Stepwise editing of a minibinder against muconolactone Delta-isomerase

The target was muconolactone Delta-isomerase from Acinetobacter baylyi. The site addressed by the binder was a largely helical surface bordered by loops, with a hydrophobic center and polar margins.

Target sequence: MLFQVRMDVHLPVSMPTDQANQIKSVEKAYSQELQRQGKWRHIWRITGQYSNISIFDVESNEELHTILQGLPLYPYMKIEVMALNRHPSSVRDDDS

Starting sequence of the 66-residue minibinder: SRGRLSPEEKEEIIEAIRNLVRRAMEELKDRPSAARLTRFGLRLIGSPAEREPDREARREFEAILQ

Backbone model:
Amino acid sequence: MLFQVRMDVHLPVSMPTDQANQIKSVEKAYSQELQRQGKWRHIWRITGQYSNISIFDVESNEELHTILQGLPLYPYMKIEVMALNRHPSSVRDDDS
Amino acid sequence: SRGRLSPEEKEEIIEAIRNLVRRAMEELKDRPSAARLTRFGLRLIGSPAEREPDREARREFEAILQ
Repeated sequence: MLFQVRMDVHLPVSMPTDQANQIKSVEKAYSQELQRQGKWRHIWRITGQYSNISIFDVESNEELHTILQGLPLYPYMKIEVMALNRHPSSVRDDDS
Repeated sequence: SRGRLSPEEKEEIIEAIRNLVRRAMEELKDRPSAARLTRFGLRLIGSPAEREPDREARREFEAILQ
């Protein structure tokens, strides 16, 4: 099942730089692991913002919810989810 | 592309997790965040005892989730 997810990250201004750098490093590793598994299909920087648009390929809404709640940056994120279906005009296999 | 963590990068990420978990538990009193980070730390280590620091980190993480 495909989902588009927008994640907007807002770290507190008061967060120590070492803590912020550590969380970002752990977040990157978390995302890269899921990308290797084929669950986190795409991730793009939203230009000009500490935000991303991502495409997930997961088994269910519950699996996606568990993945998102497991994000190291989850407490600092606003998350928007849009469920996707294959479009009848699609010709690419990976649009499913 | 697919980025596999080198043993050195894995050790760095595991150490970062340990620091974040201590802060979440001790300073923030935020057990949900500590548990979240700990579960990922355990996935990174896996089951095999590859390195002594990994075995020590695994014991610490398991104790947190008990």

All structures and outcomes described here were computed predictions, and none was measured experimentally.

In the starting model, the binder's first helix placed Ile13 against target Ser25 and Ala29, Ala16 against Gln22, Ile17 against Val26, and Leu20 against Gln22 and Ile23. Binder Arg23 formed a salt bridge with target Asp18 and a hydrogen bond to Gln19. On the second helix, binder Phe40 covered target Val26, Ala29 and Tyr30, and binder Leu37 met target Pro72. Binder Arg36 hydrogen-bonded to the backbone of target Gln69 and lay along Gly70, Leu71 and Tyr74. The target's own Arg36 faced the binder's N-terminal loop. Each step edited the best design so far, termed the incumbent.

Step 1 changed binder Ala16 to Gln and Glu50 to Ser, and the variant was predicted to associate with the target about as readily as the incumbent. Gln16 rested against target Gln22 as alanine had, while loop position 50 made no persistent target contact with either side chain. Neither edit was kept.

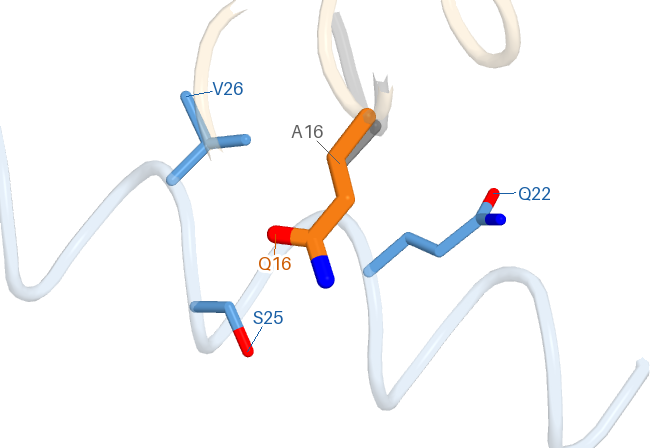
Binder Ala16 to Gln near target Gln22, Ser25 and Val26, with the old side chain in gray, the new one in orange and target residues in blue. The close-ups each come from a single predicted structure, whose polar contacts are dashed; some don't hold up in repeat predictions, and the text doesn't count them.

Step 2 changed binder Gly3 to Thr, giving predicted binding on par with the incumbent. Both residues made a backbone hydrogen bond to target Arg36. Such a bond needs no particular side chain, which probably explained the tolerance. Gly3 was retained.

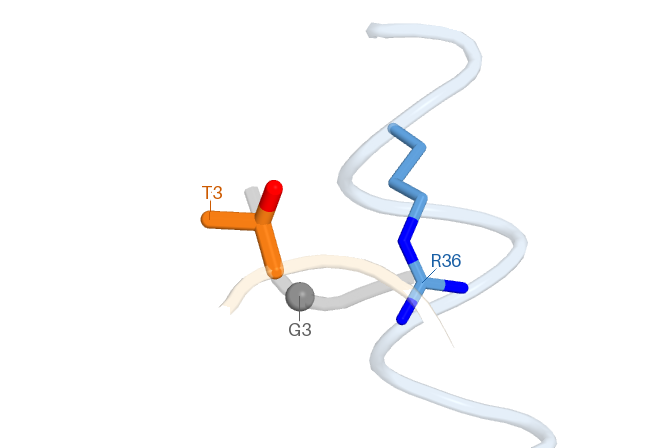
Binder Gly3 to Thr beside target Arg36.

Step 3 changed binder Gly3 to Glu and Ala16 to Glu, and in the model this variant performed about as well as the incumbent. Glu3 preserved the backbone bond to target Arg36, and Glu16 exchanged contact with target Gln22 for a hydrogen bond to Ser25. Binder Leu5 reached target Arg36, but binder Ile13 left target Ser25 and binder Arg23 lost its hydrogen bond to target Gln19. Gains and losses may have cancelled, and the starting design remained the incumbent.

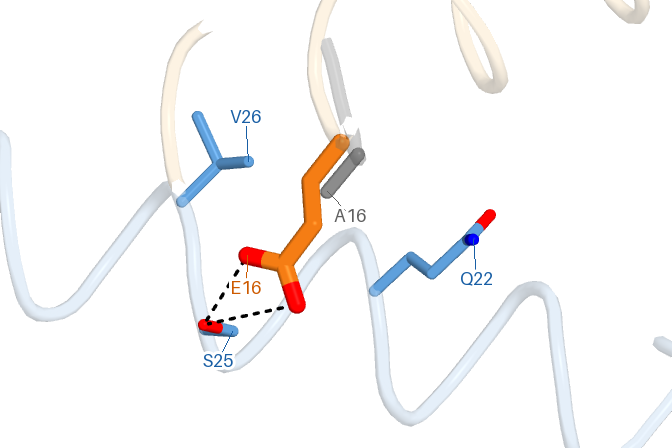
Binder Ala16 to Glu near target Gln22, Ser25 and Val26.

Step 4 changed binder Leu28 to His and Leu37 to Ile. Bearing these edits, the binder was expected to bind far less strongly. Leu28 had only grazed target Gln19, whereas Leu37 had rested on target Pro72. The variant could not be placed reliably on the target, so no new contacts could be interpreted. A polar histidine or a beta-branched isoleucine might have disturbed the binder's helices, but their effects were not separated. Both were discarded.

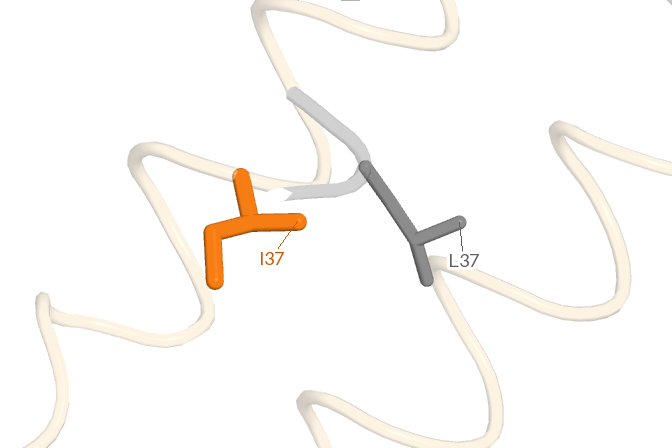
Binder Leu37 to Ile, with the previous binder superimposed on the new pose.

Step 5, binder Leu37 to Trp, weakened predicted affinity. Tryptophan still met target Pro72, but the binder shifted. Its Arg2, Asn19 and Arg36 gained contacts with target Gln32, Gln22 and Gln69, respectively, while its Leu20 left target Gln22 and its Arg23 lost the bonds to target Asp18 and Gln19. The bulky indole apparently fitted only at the cost of displacing the first helix, and Leu37 was retained.

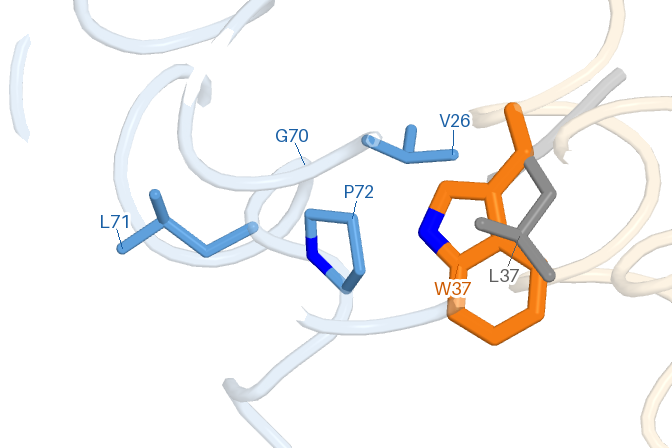
Binder Leu37 to Trp among target Val26, Gly70, Leu71 and Pro72.

Step 6 changed binder Phe40 to Ile. With this edit installed, the design was predicted to be a superior binder. Isoleucine kept the contacts with target Val26 and Tyr30 and traded Ala29 for Pro72, while binder Arg43 settled against target Tyr30. A smaller, branched side chain may have suited this hydrophobic patch while leaving room for a neighbor. The variant became the incumbent.

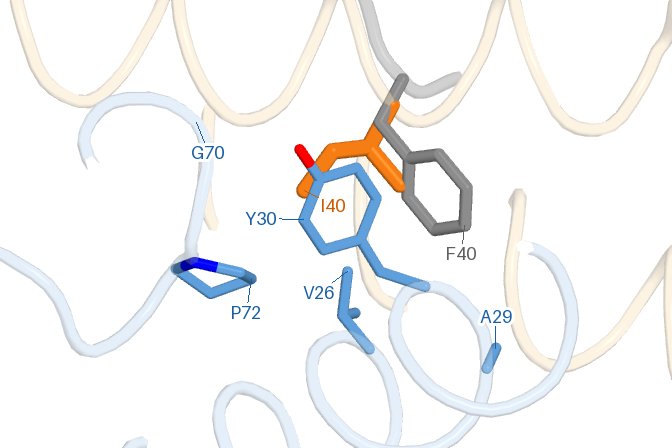
Binder Phe40 to Ile among target Val26, Ala29, Tyr30, Gly70 and Pro72.

Step 7 changed binder Asn19 to His and Arg23 to Asn, and the variant was expected to associate about as readily as the incumbent. His19 made fuller contact with target Gln22, and Asn23 hydrogen-bonded to target Gln19 but could not replace the salt bridge to Asp18. Binder Arg36 gained target Tyr74, whereas binder Ile13, Leu20 and Arg43 each lost some packing. The exchange appeared roughly even, and neither edit was kept.

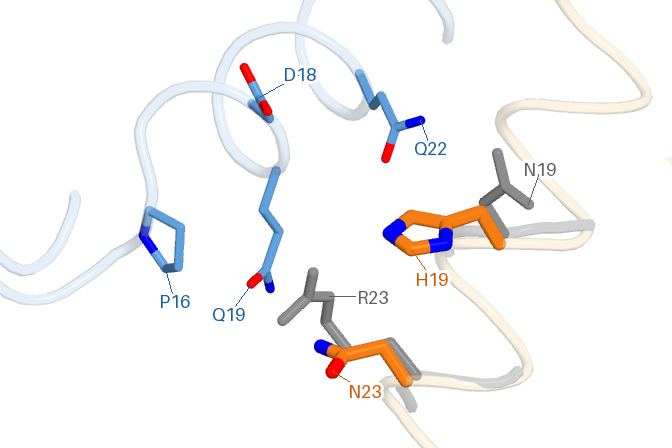
Binder Arg23 to Asn and Asn19 to His near target Pro16, Asp18, Gln19 and Gln22.

Step 8 changed binder Arg23 to Tyr and returned Ile40 to Phe, giving tighter predicted binding than the incumbent. Tyr23 gave up the salt bridge and lay against target Pro16 and Gln19, consistent with the tendency of aromatic rings to stack on proline. Phe40 resumed its original contacts, binder Arg43 left target Tyr30, and binder Leu20 and Arg36 gained target Val26 and Tyr74, respectively. This new incumbent differed from the starting design only by Tyr23, so its advantage over the start could be assigned to the tyrosine.

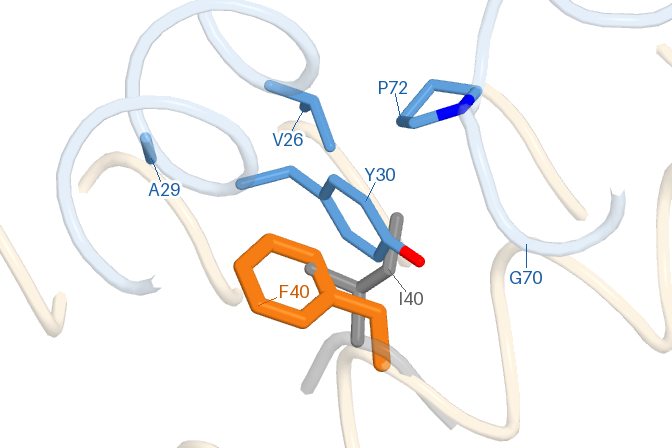
Binder Ile40 to Phe among target Val26, Ala29, Tyr30, Gly70 and Pro72.

Step 9 changed binder Arg2 to Glu and Tyr23 to Arg, and the modelled variant performed worse than the incumbent. Position 2 only brushed target Arg36 in either form. Arg23 hydrogen-bonded to target Gln19 but neither covered Pro16 nor recovered its salt bridge, and binder Leu20 and Arg36 lost target Gln19 and Leu71, respectively. Removal of the ring plausibly contributed, although the charge reversal at position 2 could not be excluded. Both edits were dropped.

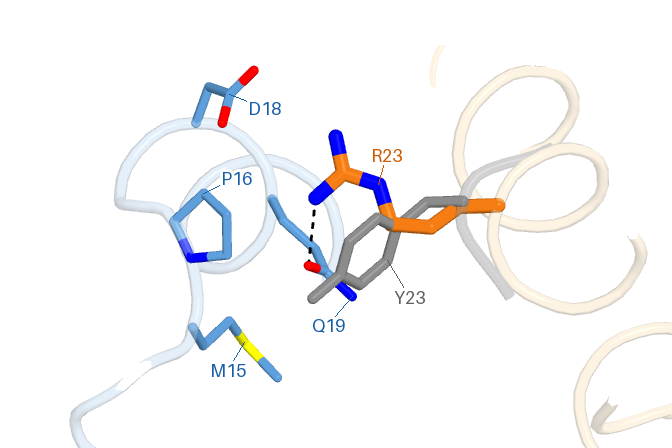
Binder Tyr23 to Arg near target Met15, Pro16, Asp18 and Gln19.

Step 10 changed binder Arg4 to Glu and Phe40 to Val. Carrying both, the binder was predicted to bind slightly more strongly. Glu4 stayed against target Arg36 and removed a close pairing of positive charges. Val40, like isoleucine earlier, contacted target Val26, Tyr30 and Pro72. Binder Arg43 regained target Tyr30, and binder Leu44 reached target Ala29 and Glu33. Reduced repulsion, closer seating of the second helix or both could have produced the small gain, and the two edits were carried forward.

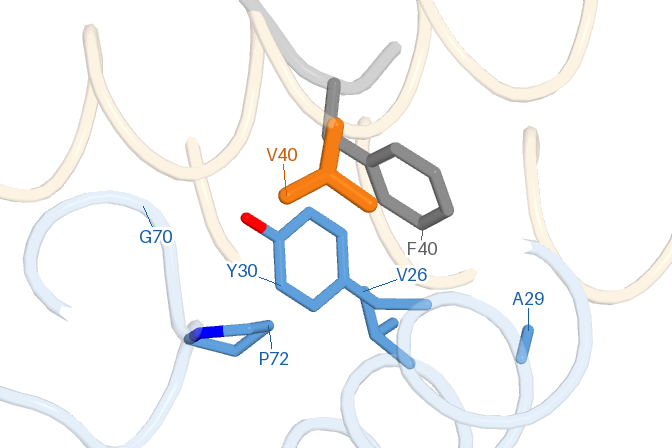
Binder Phe40 to Val among target Val26, Ala29, Tyr30, Gly70 and Pro72.

Step 11, binder Asn19 to Arg, greatly weakened predicted affinity. Asn19 had made only marginal contact with target Gln22, yet the variant yielded no dependable bound arrangement, and the contacts did not explain so large an effect. Because histidine had been tolerated here in step 7, arginine's length or charge was a possible cause. Asn19 was retained.

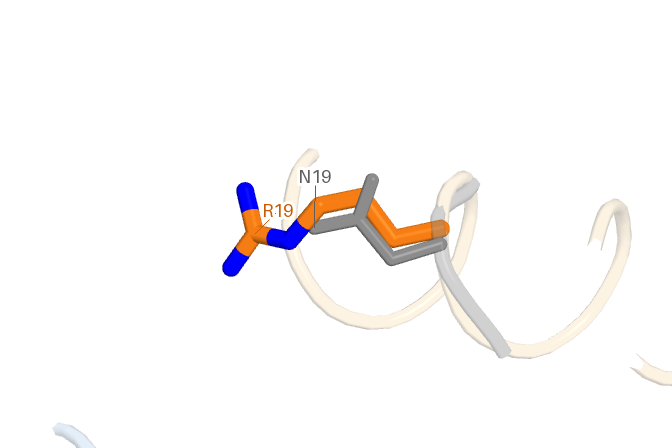
Binder Asn19 to Arg, with the previous binder superimposed on the new pose.

Step 12 changed binder Ile13 to Thr and Val40 to Phe. With these in place, the design was predicted to be an inferior binder. Thr13 kept target Ala29 and exchanged Ser25 for Val26, while Phe40 again took Ala29 in place of Pro72. Binder Arg43 left target Tyr30 for a salt bridge with Glu33, and binder Leu5 reached target Ala29, but binder Leu44 lost both Ala29 and Glu33. The ring may have crowded out its neighbors, or threonine may have been too polar for its surroundings. Neither edit was kept.

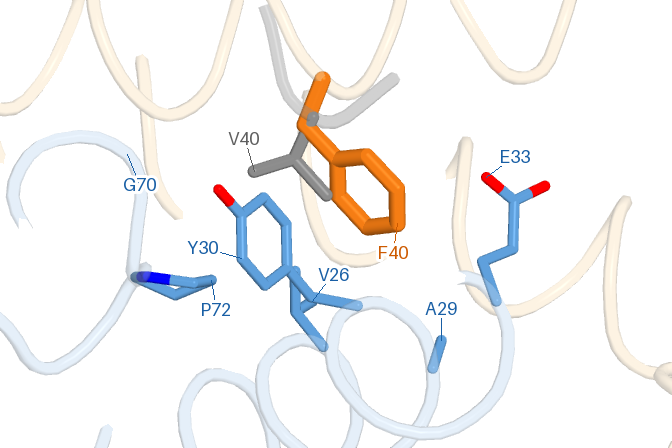
Binder Val40 to Phe among target Val26, Ala29, Tyr30, Glu33, Gly70 and Pro72.

Step 13 changed binder Glu4 to Gln and Tyr23 to Asn, and the variant was computed to associate about as readily as the incumbent. Gln4 and Asn23 only skimmed target Arg36 and Gln19, respectively, target Pro16 was uncovered, and binder Leu20 lost target Gln19 and Val26. These sparser contacts did not account for the unchanged outcome. The incumbent stood.

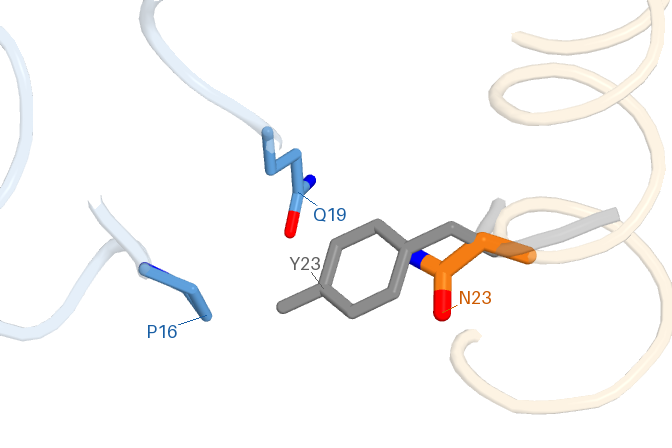
Binder Tyr23 to Asn near target Pro16 and Gln19.

Step 14 changed binder Gly3 to Gln and Ala16 to Gln, giving looser predicted binding. Gln3 turned a faint contact with target Arg36 into a backbone hydrogen bond, but Gln16 merely grazed target Gln22, Ser25 and Val26, where alanine had sat against Gln22. Binder Arg2 and Arg43 gained target Gln32 and Leu34, while binder Leu20 and Tyr23 lost target Gln19 and Pro16. Since Gln16 had been tolerated in step 1, any penalty from its bulk probably depended on the surrounding sequence. Both edits were discarded.

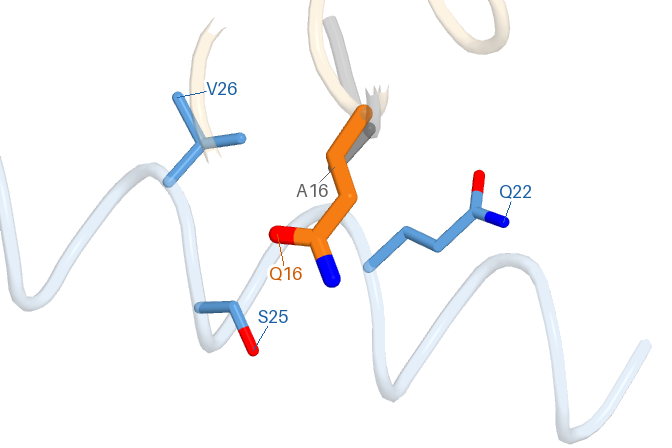
Binder Ala16 to Gln near target Gln22, Ser25 and Val26.

Step 15, binder Tyr23 to Arg alone, left predicted affinity about as it was. Arg23 lost target Pro16 but kept Gln19 and restored the salt bridge to Asp18. Binder Arg43 gained target Glu33, and binder Leu20 lost target Gln19 and Val26. The salt bridge, absent in step 9, may have offset the loss of the ring, although step 13 suggested that this position simply mattered less in this background. Tyr23 was retained.

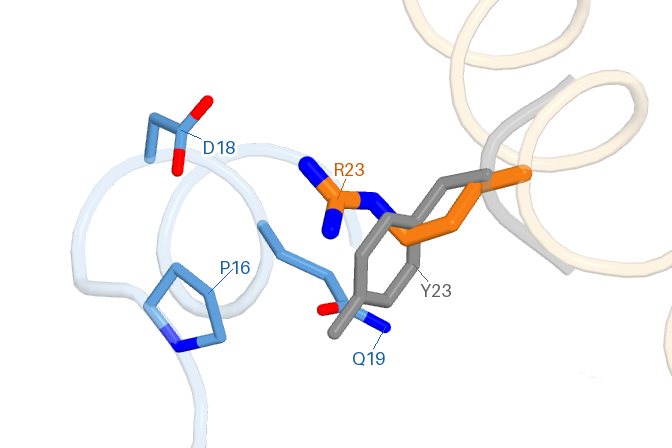
Binder Tyr23 to Arg near target Pro16, Asp18 and Gln19.

The best design overall was that of step 10, which differed from the start by Arg4 to Glu, Arg23 to Tyr and Phe40 to Val. It was predicted to bind far better than the starting design, and its interface was modelled with confidence.

Final sequence: SRGELSPEEKEEIIEAIRNLVRYAMEELKDRPSAARLTRVGLRLIGSPAEREPDREARREFEAILQ

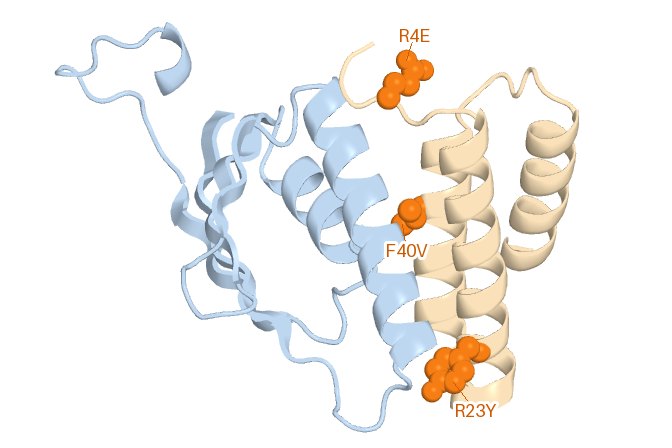
The final complex, with the target in pale blue, the binder in pale orange and the side chains that differ from the start as orange spheres.

Taken together, the predictions favored a hydrophobic binder face, with Ile13, Ala16, Ile17 and Leu20 along the target helix from Gln19 to Ala29, and Leu37 on target Pro72. Binder Arg36 held the target segment from Gln69 to Pro75, although it, Ile17 and Leu20 were never varied. At binder position 40 the models preferred a compact, branched valine or isoleucine to phenylalanine, with binder Arg43 and, in the valine design, Leu44 joining the interface. They favored tyrosine at position 23 alongside Phe40, though arginine and asparagine were tolerated in other backgrounds. Glutamate or glutamine at position 4 avoided a like charge beside target Arg36, a benefit that was never isolated. The predictions argued against tryptophan at 37, arginine at 19 and the pairing of His28 with Ile37, and gave no support to threonine at 13 or to larger side chains at 3 and 16.